User: The target is coenzyme PQQ synthesis protein D (PqqD) from Sphingomonadaceae.

Target sequence: MIVRKQGDWLTASVGDEVLMMSADHGTYVGLNAVGARIWTLLDEIDDREDLCARLCEEFTVTPEVCAREVTMFLDALAAQGAIISEPSGGRSP

Starting nanobody, numbered sequentially along the chain: QLQLVESGGGLVQAGGSMRLSCAASRNIRFYILGWHRQAPGKQRELVAKILYDDTTYADSVKGRFTISRDNTKNTVYLQMNSLKVEDTAVYYCAARQAGMTREYWGQGTQVTVSS

The predicted pose of the binder on its target:
Amino acid sequence: MIVRKQGDWLTASVGDEVLMMSADHGTYVGLNAVGARIWTLLDEIDDREDLCARLCEEFTVTPEVCAREVTMFLDALAAQGAIISEPSGGRSP
Amino acid sequence: QLQLVESGGGLVQAGGSMRLSCAASRNIRFYILGWHRQAPGKQRELVAKILYDDTTYADSVKGRFTISRDNTKNTVYLQMNSLKVEDTAVYYCAARQAGMTREYWGQGTQVTVSS
């Protein structure tokens, strides 16, 4: 699964958390420390499995829990219009 | 937004059982759901939470309480067995999305365990 950021989101860091704001929709999304780290990692990692592997290295979590939480988080971001997902193994860019 | 309404509380004898329900106004499939409680004069504490099929319990309720969810009814449950007087509290349903700070809370339902 390939994941990319989309939309015009303004961000502000507050400690290890991030507040995101969409100028287009006037909505706010607050990210906790794990969510904020995932948002940053999306600038360098676009594969969901690679993202989970990196998070397991950085946090003390099992791969199964990591996969569930990452999936749930990405689905929530997609519902807010902050990311777009597409199948990996599809047609090349 | 997401609204949560608890029900099922009331008076019960020690050693008894009770089941709490929390009805959600929207699909709860992608939420981490939990039950918290606040006894008189005490801080609110986590009782149980569920993320998909993964459950977590406070040590004080392990083996006695079971959290479950029915996504087709947008409802989360707390089955409470072997109730003790110390379980007397207002019980709150809570929901949040993984990786996010926003929390949603119900109004609470009173559980009173009599000796």

All structures and binding outcomes here come from computed models of the complex, not from measurement.

The first round changes the binder's A to P at position 98. What happens?

Model: A98, in CDR3, rests against the target's helical residues E69, M72 and F73. With proline, predicted binding is about the same, so the starting design remains the parent. P98 keeps E69 and M72 but loses F73, suggesting that the compact ring fits here without a net benefit.

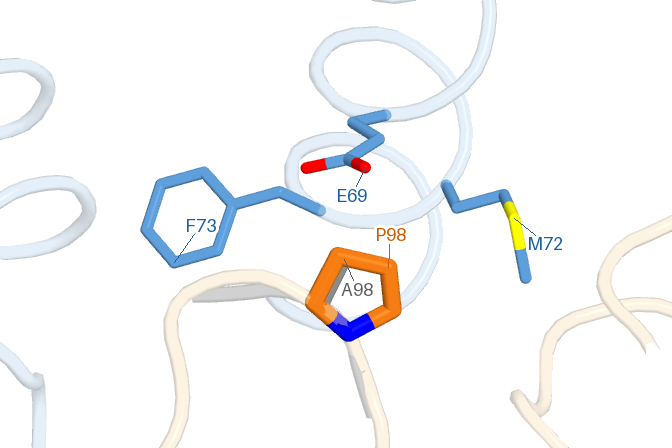
A to P at binder position 98, with the old side chain in gray, the new one in orange, and target E69, M72 and F73 in blue. Dashes in these pictures mark polar contacts in a single prediction; the description keeps to bonds found in a majority of the models.

User: What about two CDR3 substitutions together, Q to L at position 97 and T to E at position 101?

Model: Q97 lies against target A76. T101 sits along target G30, L31 and N32, hydrogen bonding to the backbone of the strand residue G30. The pair is predicted to bind far worse and is dropped. No reliable binding arrangement emerges. A charge beside the paired backbones may be costly, but this round cannot separate the two substitutions.

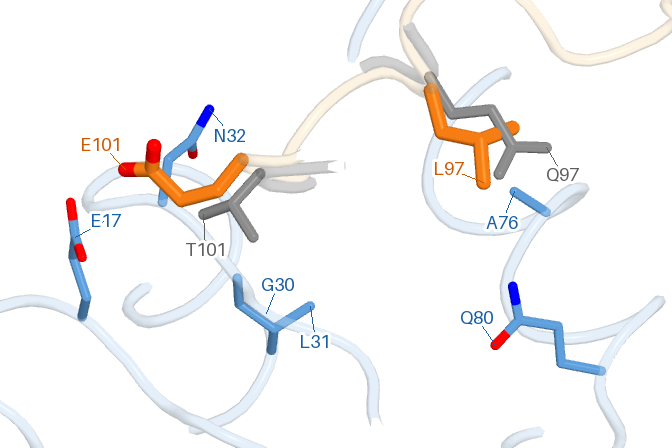
T to E at position 101 and Q to L at position 97, with target E17, G30, L31, N32, A76 and Q80.

User: And A to I at position 98?

Model: This replaces the alanine touching target E69, M72 and F73. By the model, the variant is less likely to bind, and alanine stays. Its placement on the target is uncertain. Since proline is tolerated, the likely difficulty is isoleucine's branched bulk so close to the helix.

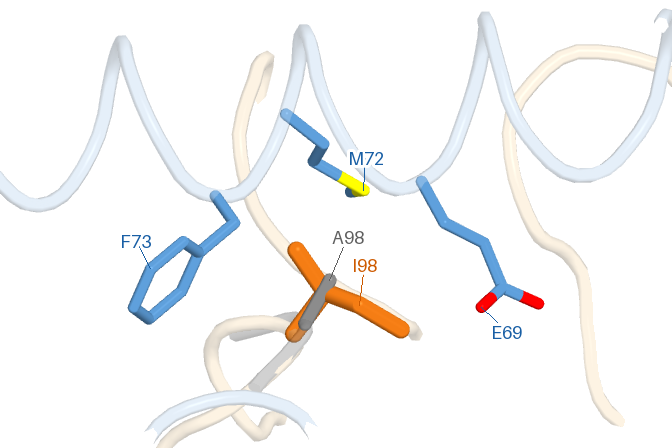
A to I at position 98, beside target E69, M72 and F73.

User: In CDR2, what does D to Y at position 53 do?

Model: D53 only grazes target R68. The modelled interaction gets weaker, so the parent is kept. There is no dependable structure from which to read new contacts, though losing a negative charge near that arginine could play a part.

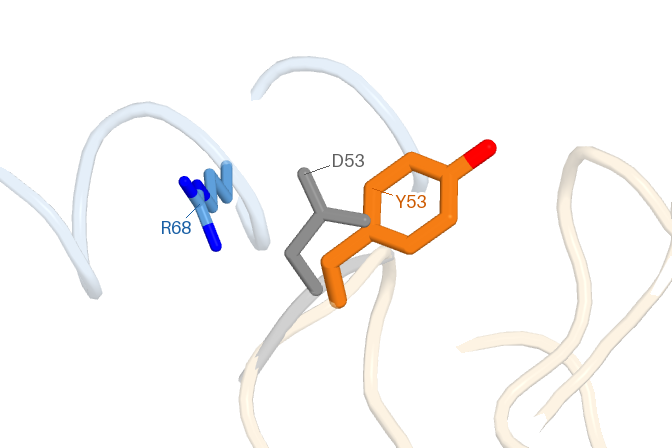
D to Y at position 53, with the variant overlaid on the parent's pose near target R68.

User: How does Q to M at position 97 fare?

Model: The glutamine contacts A76 on the target's helix. Predicted binding hardly moves, and the substitution is not taken up. M97 makes no lasting contact with the target, which suggests that the glutamine's contact contributes little.

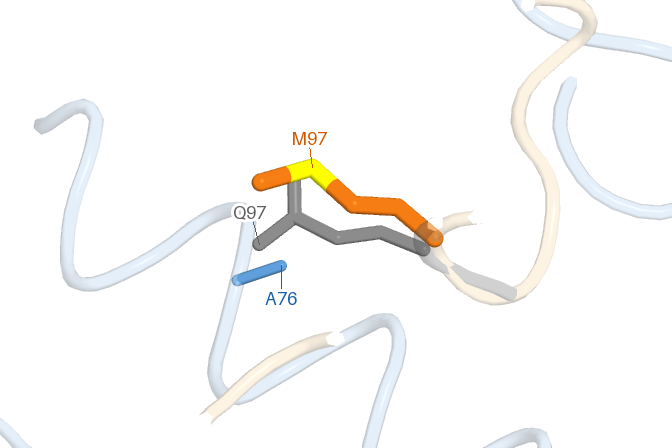
Q to M at position 97, near target A76.

User: Suppose CDR1 takes Y to W at position 31 and I to S at position 32.

Model: Both original residues just brush target M72. Together the substitutions are predicted to diminish binding, and neither is kept. The model cannot place this variant with confidence, and such faint contacts do not explain the loss. One or both residues may help support the binder's loops.

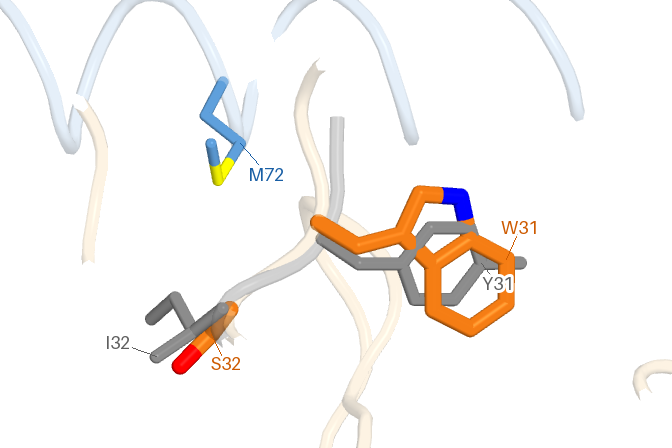
Y to W at position 31 and I to S at position 32, overlaid on the parent's pose beside target M72.

User: What about R to A at position 29?

Model: R29, also in CDR1, has only a glancing contact with target M72. The alanine variant is predicted to bind worse, so arginine remains. It has no well-defined bound position, and the contacts leave the cause unexplained.

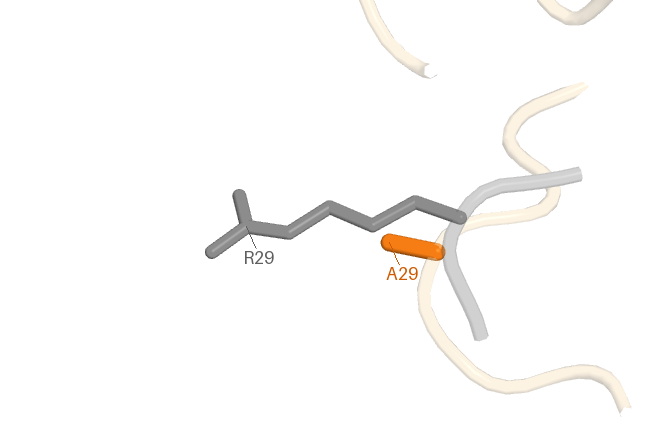
R to A at position 29, with no target residue close enough to be drawn.

User: The next round pairs Y to E at position 52 with M to V at position 100. How does it go?

Model: Y52 in CDR2 leans on target R68 and M72, while M100 in CDR3 nestles among target V29, F73, A76 and L77. The modelled interaction gets much weaker, and the parent stands. No trustworthy complex is predicted. Both substitutions shrink nonpolar side chains that cover the target, a plausible cause, though their shares are unknown.

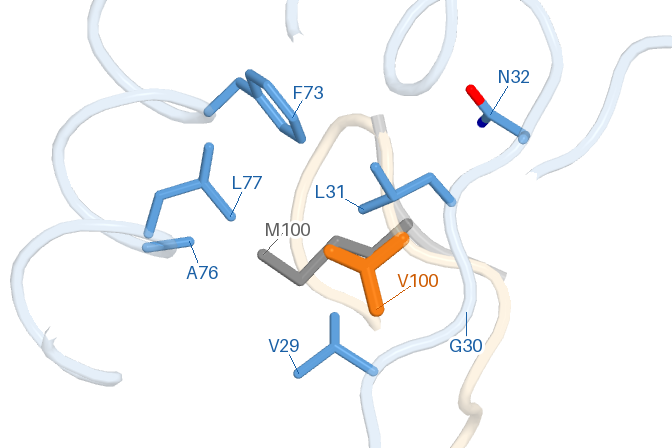
M to V at position 100, with target V29, G30, L31, N32, F73, A76 and L77.

User: And T to L at position 101?

Model: T101 runs along target G30, L31 and N32, with both a main-chain hydrogen bond and a second one to the backbone of G30. Leucine leaves the design about as likely to bind, by the model, so threonine is retained. L101 keeps those neighbours and the main-chain bond and adds target E17. The second bond disappears, as does the contact of binder Q97 with target A76. Backbone pairing probably matters more here than the hydroxyl.

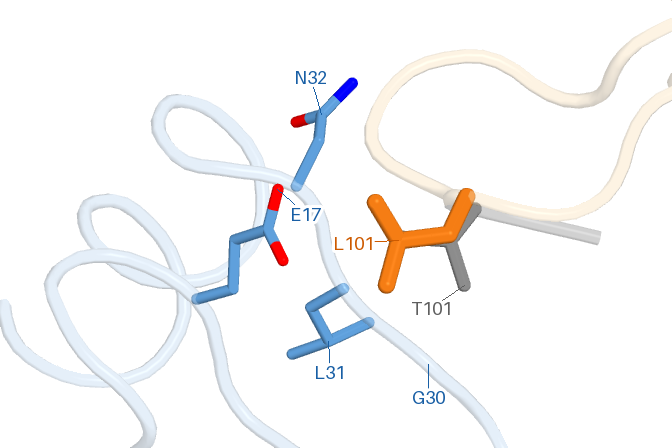
T to L at position 101, alongside target E17, G30, L31 and N32.

User: What does G to F at position 99 do?

Model: G99 in CDR3 forms a backbone hydrogen bond with N32 in a target loop. Phenylalanine is predicted to boost binding greatly, and this variant becomes the parent. F99 preserves that bond and reaches target V34, I38, E69, V70 and F73. Binder Q97 loses target A76, and binder T101 loses its second bond to target G30. The ring appears to fill a largely hydrophobic pocket between helices that glycine leaves empty, easily outweighing those losses.

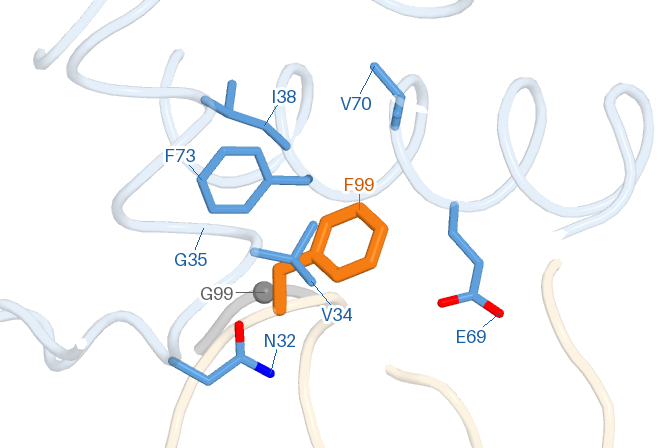
G to F at position 99, among target N32, V34, G35, I38, E69, V70 and F73.

User: On that parent, what about L to Y at position 51?

Model: L51 in CDR2 sits against target R68, E69 and M72. The model makes the tyrosine variant less likely to bind, so leucine stays. Y51 holds R68 and M72 but not E69, and binder A98 loses target M72. The larger ring may fit the helix less snugly and disturb the neighbouring CDR3.

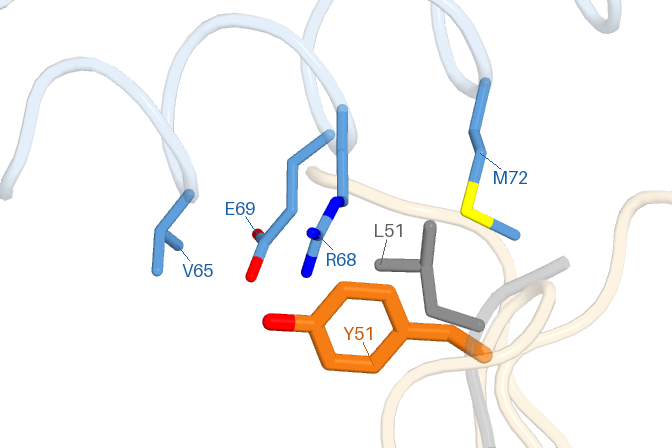
L to Y at position 51, with target V65, R68, E69 and M72.

User: And F to V at position 99?

Model: F99 bonds to the backbone of target N32 and contacts V34, I38, E69, V70 and F73 around it. With valine, the design is predicted to bind far worse, and phenylalanine is kept. The model finds no convincing way to seat the variant. Valine is hydrophobic too, but probably too short to fill the pocket.

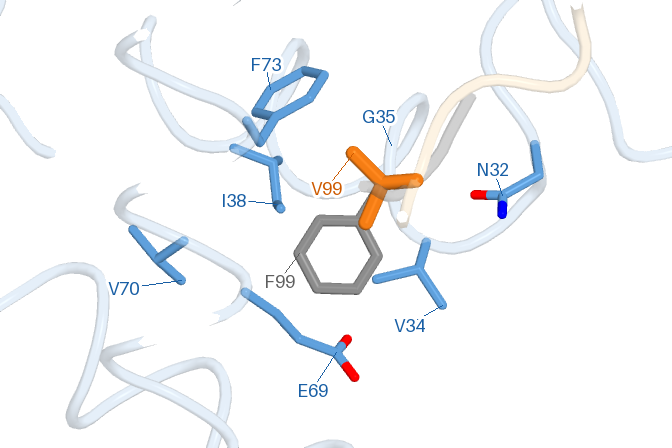
F to V at position 99, among target N32, V34, G35, I38, E69, V70 and F73.

User: How about F to I at position 30 with Y to V at position 31?

Model: In this parent's CDR1, F30 lies on target D75 and A79, and Y31 skims target M72. The modelled interaction weakens, so the pair is set aside. I30 only grazes target M72 and D75, while V31 still skims M72. Elsewhere, binder Y52 gains target R68 as binder L51 loses it, and binder M100 gains target A76. Looser CDR1 packing may be responsible, but neither substitution is tested alone.

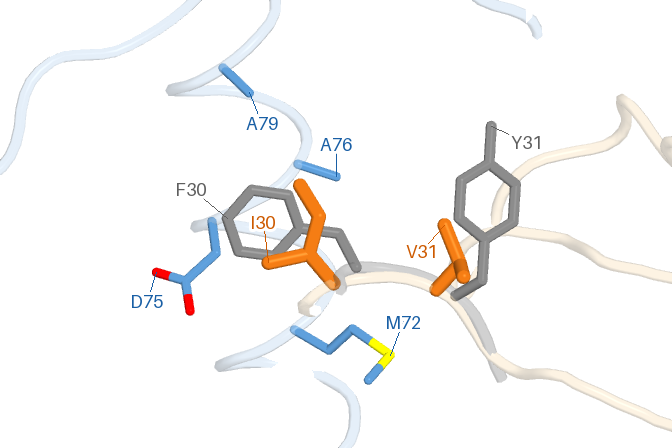
F to I at position 30 and Y to V at position 31, near target M72, D75, A76 and A79.

User: What does Y to E at position 52 do by itself?

Model: Y52 now covers target M72 and hydrogen bonds to target D75. Glutamate is predicted to diminish binding and is not kept. E52 contacts target R68 and forms a salt bridge with it, but both tyrosine contacts go, and binder A98 loses target M72 and F73. The charge pair apparently cannot replace what the aromatic ring and its hydroxyl provide.

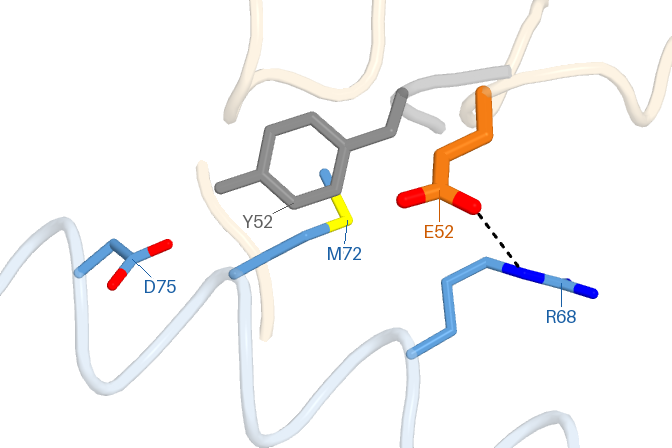
Y to E at position 52, with target R68, M72 and D75.

User: What about A to P at position 98, now with F99 in the binder?

Model: A98 again touches target E69, M72 and F73. This time the proline variant is predicted to bind better, and it becomes the parent. P98 contacts E69 and M72 just as it did before, so the contacts do not explain the gain. Proline restricts the backbone and may hold CDR3 in a shape that seats F99, a benefit it could not offer next to glycine.

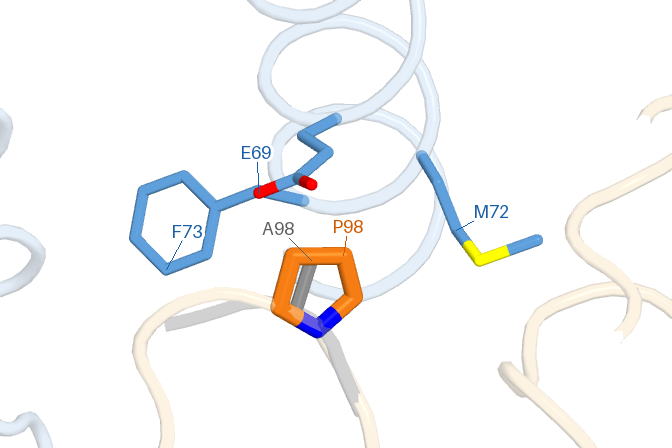
A to P at position 98, shown against target E69, M72 and F73.

User: And D to E at position 54 together with M to F at position 100?

Model: D54 in CDR2 lies against target R68 in a salt bridge, and M100 contacts target V29, F73 and L77. By the model, this variant is far less likely to bind, so the parent is unchanged. E54 keeps the salt bridge, F100 adds target L31 and A76 to methionine's contacts, and binder F99 gains target G35. Those contacts do not account for the drop. A rigid ring may crowd a site that suits flexible methionine, but the longer acid could also contribute.

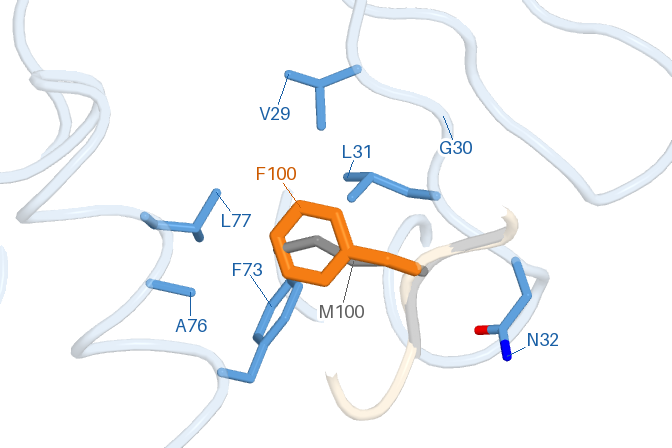
M to F at position 100, with target V29, G30, L31, N32, F73, A76 and L77.

User: How does Y to E at position 52 fare in the parent carrying P98?

Model: Y52 still rests on target M72 and bonds to target D75. The modelled interaction gets much weaker, and tyrosine stays. E52 touches target R68, here without a salt bridge, and binder F30 loses target A76 and A79. Tyrosine again seems to help hold the surrounding loops against the helix.

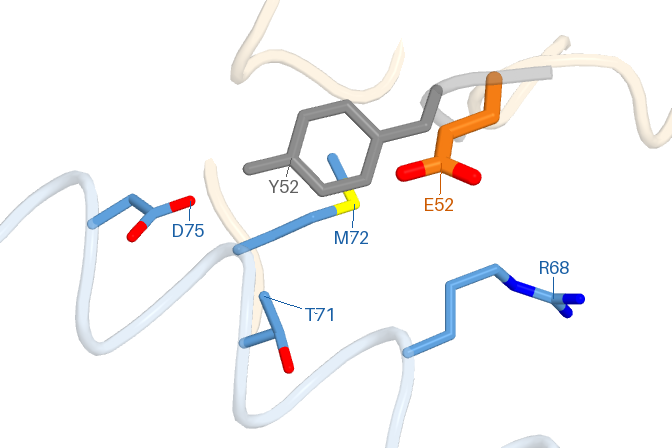
Y to E at position 52, near target R68, T71, M72 and D75.

User: What about F to L at position 30 with D to F at position 54?

Model: F30 spans target D75, A76 and A79, and D54 makes its salt bridge with target R68. The pair is predicted to boost binding and is carried forward. L30 keeps only D75, F54 lies against R68 with no salt bridge, and binder F99 gains target G35. An aromatic face can pack well on arginine, which may explain the gain, but neither substitution can be credited alone.

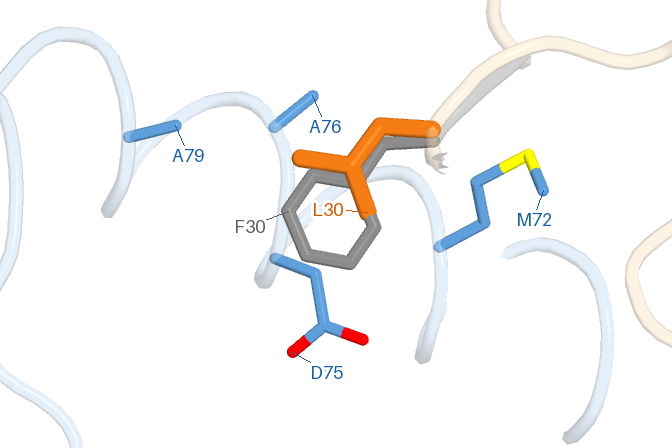
F to L at position 30, with target M72, D75, A76 and A79.

User: Which design ranks highest overall, and what does this target want from a binder?

Model: The top design combines F to L at position 30, D to F at position 54, A to P at position 98 and G to F at position 99. It is predicted to bind far better than the start, with a confidently modelled interface.

Its sequence is: QLQLVESGGGLVQAGGSMRLSCAASRNIRLYILGWHRQAPGKQRELVAKILYDFTTYADSVKGRFTISRDNTKNTVYLQMNSLKVEDTAVYYCAARQPFMTREYWGQGTQVTVSS

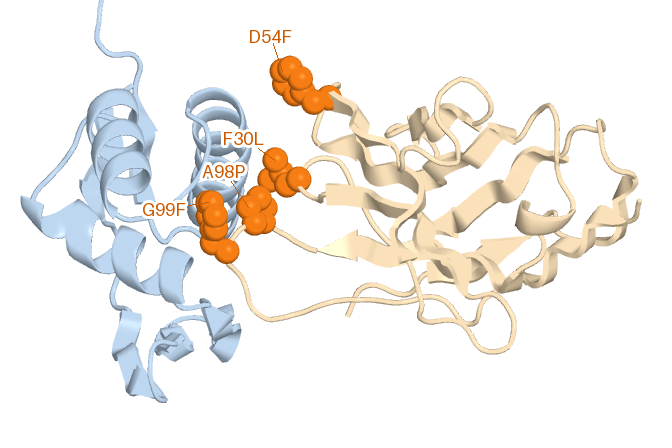
The whole final complex, with the target in pale blue, the binder in pale orange, and side chains that differ from the start as orange spheres.

The predictions favor an interface centred on CDR3, above all a large hydrophobic ring at binder position 99 to fill the pocket lined by target V34, I38, V70 and F73. Position 98 suits a compact residue, preferably proline once that ring is present. Methionine is the best-supported choice at 100, though its replacements appear only in paired substitutions. Threonine or leucine serves at 101, where the backbone pairs with target G30. In the top design, binder R102 also touches and hydrogen bonds to target Y28.

Along the target helix bearing R68, M72 and D75, the predictions favor leucine at binder position 51 and tyrosine at 52, plus leucine at 30 and phenylalanine at 54 as a pair. A salt bridge to target R68 appears dispensable.

They disfavor glycine or valine at binder position 99, isoleucine at 98, tyrosine at 51 and glutamate at 52, and less certainly glutamate at 101. They also advise care with binder R29, D53 and the Y31 and I32 pair, where the substitutions tried weaken predicted binding even though the original residues scarcely meet the target.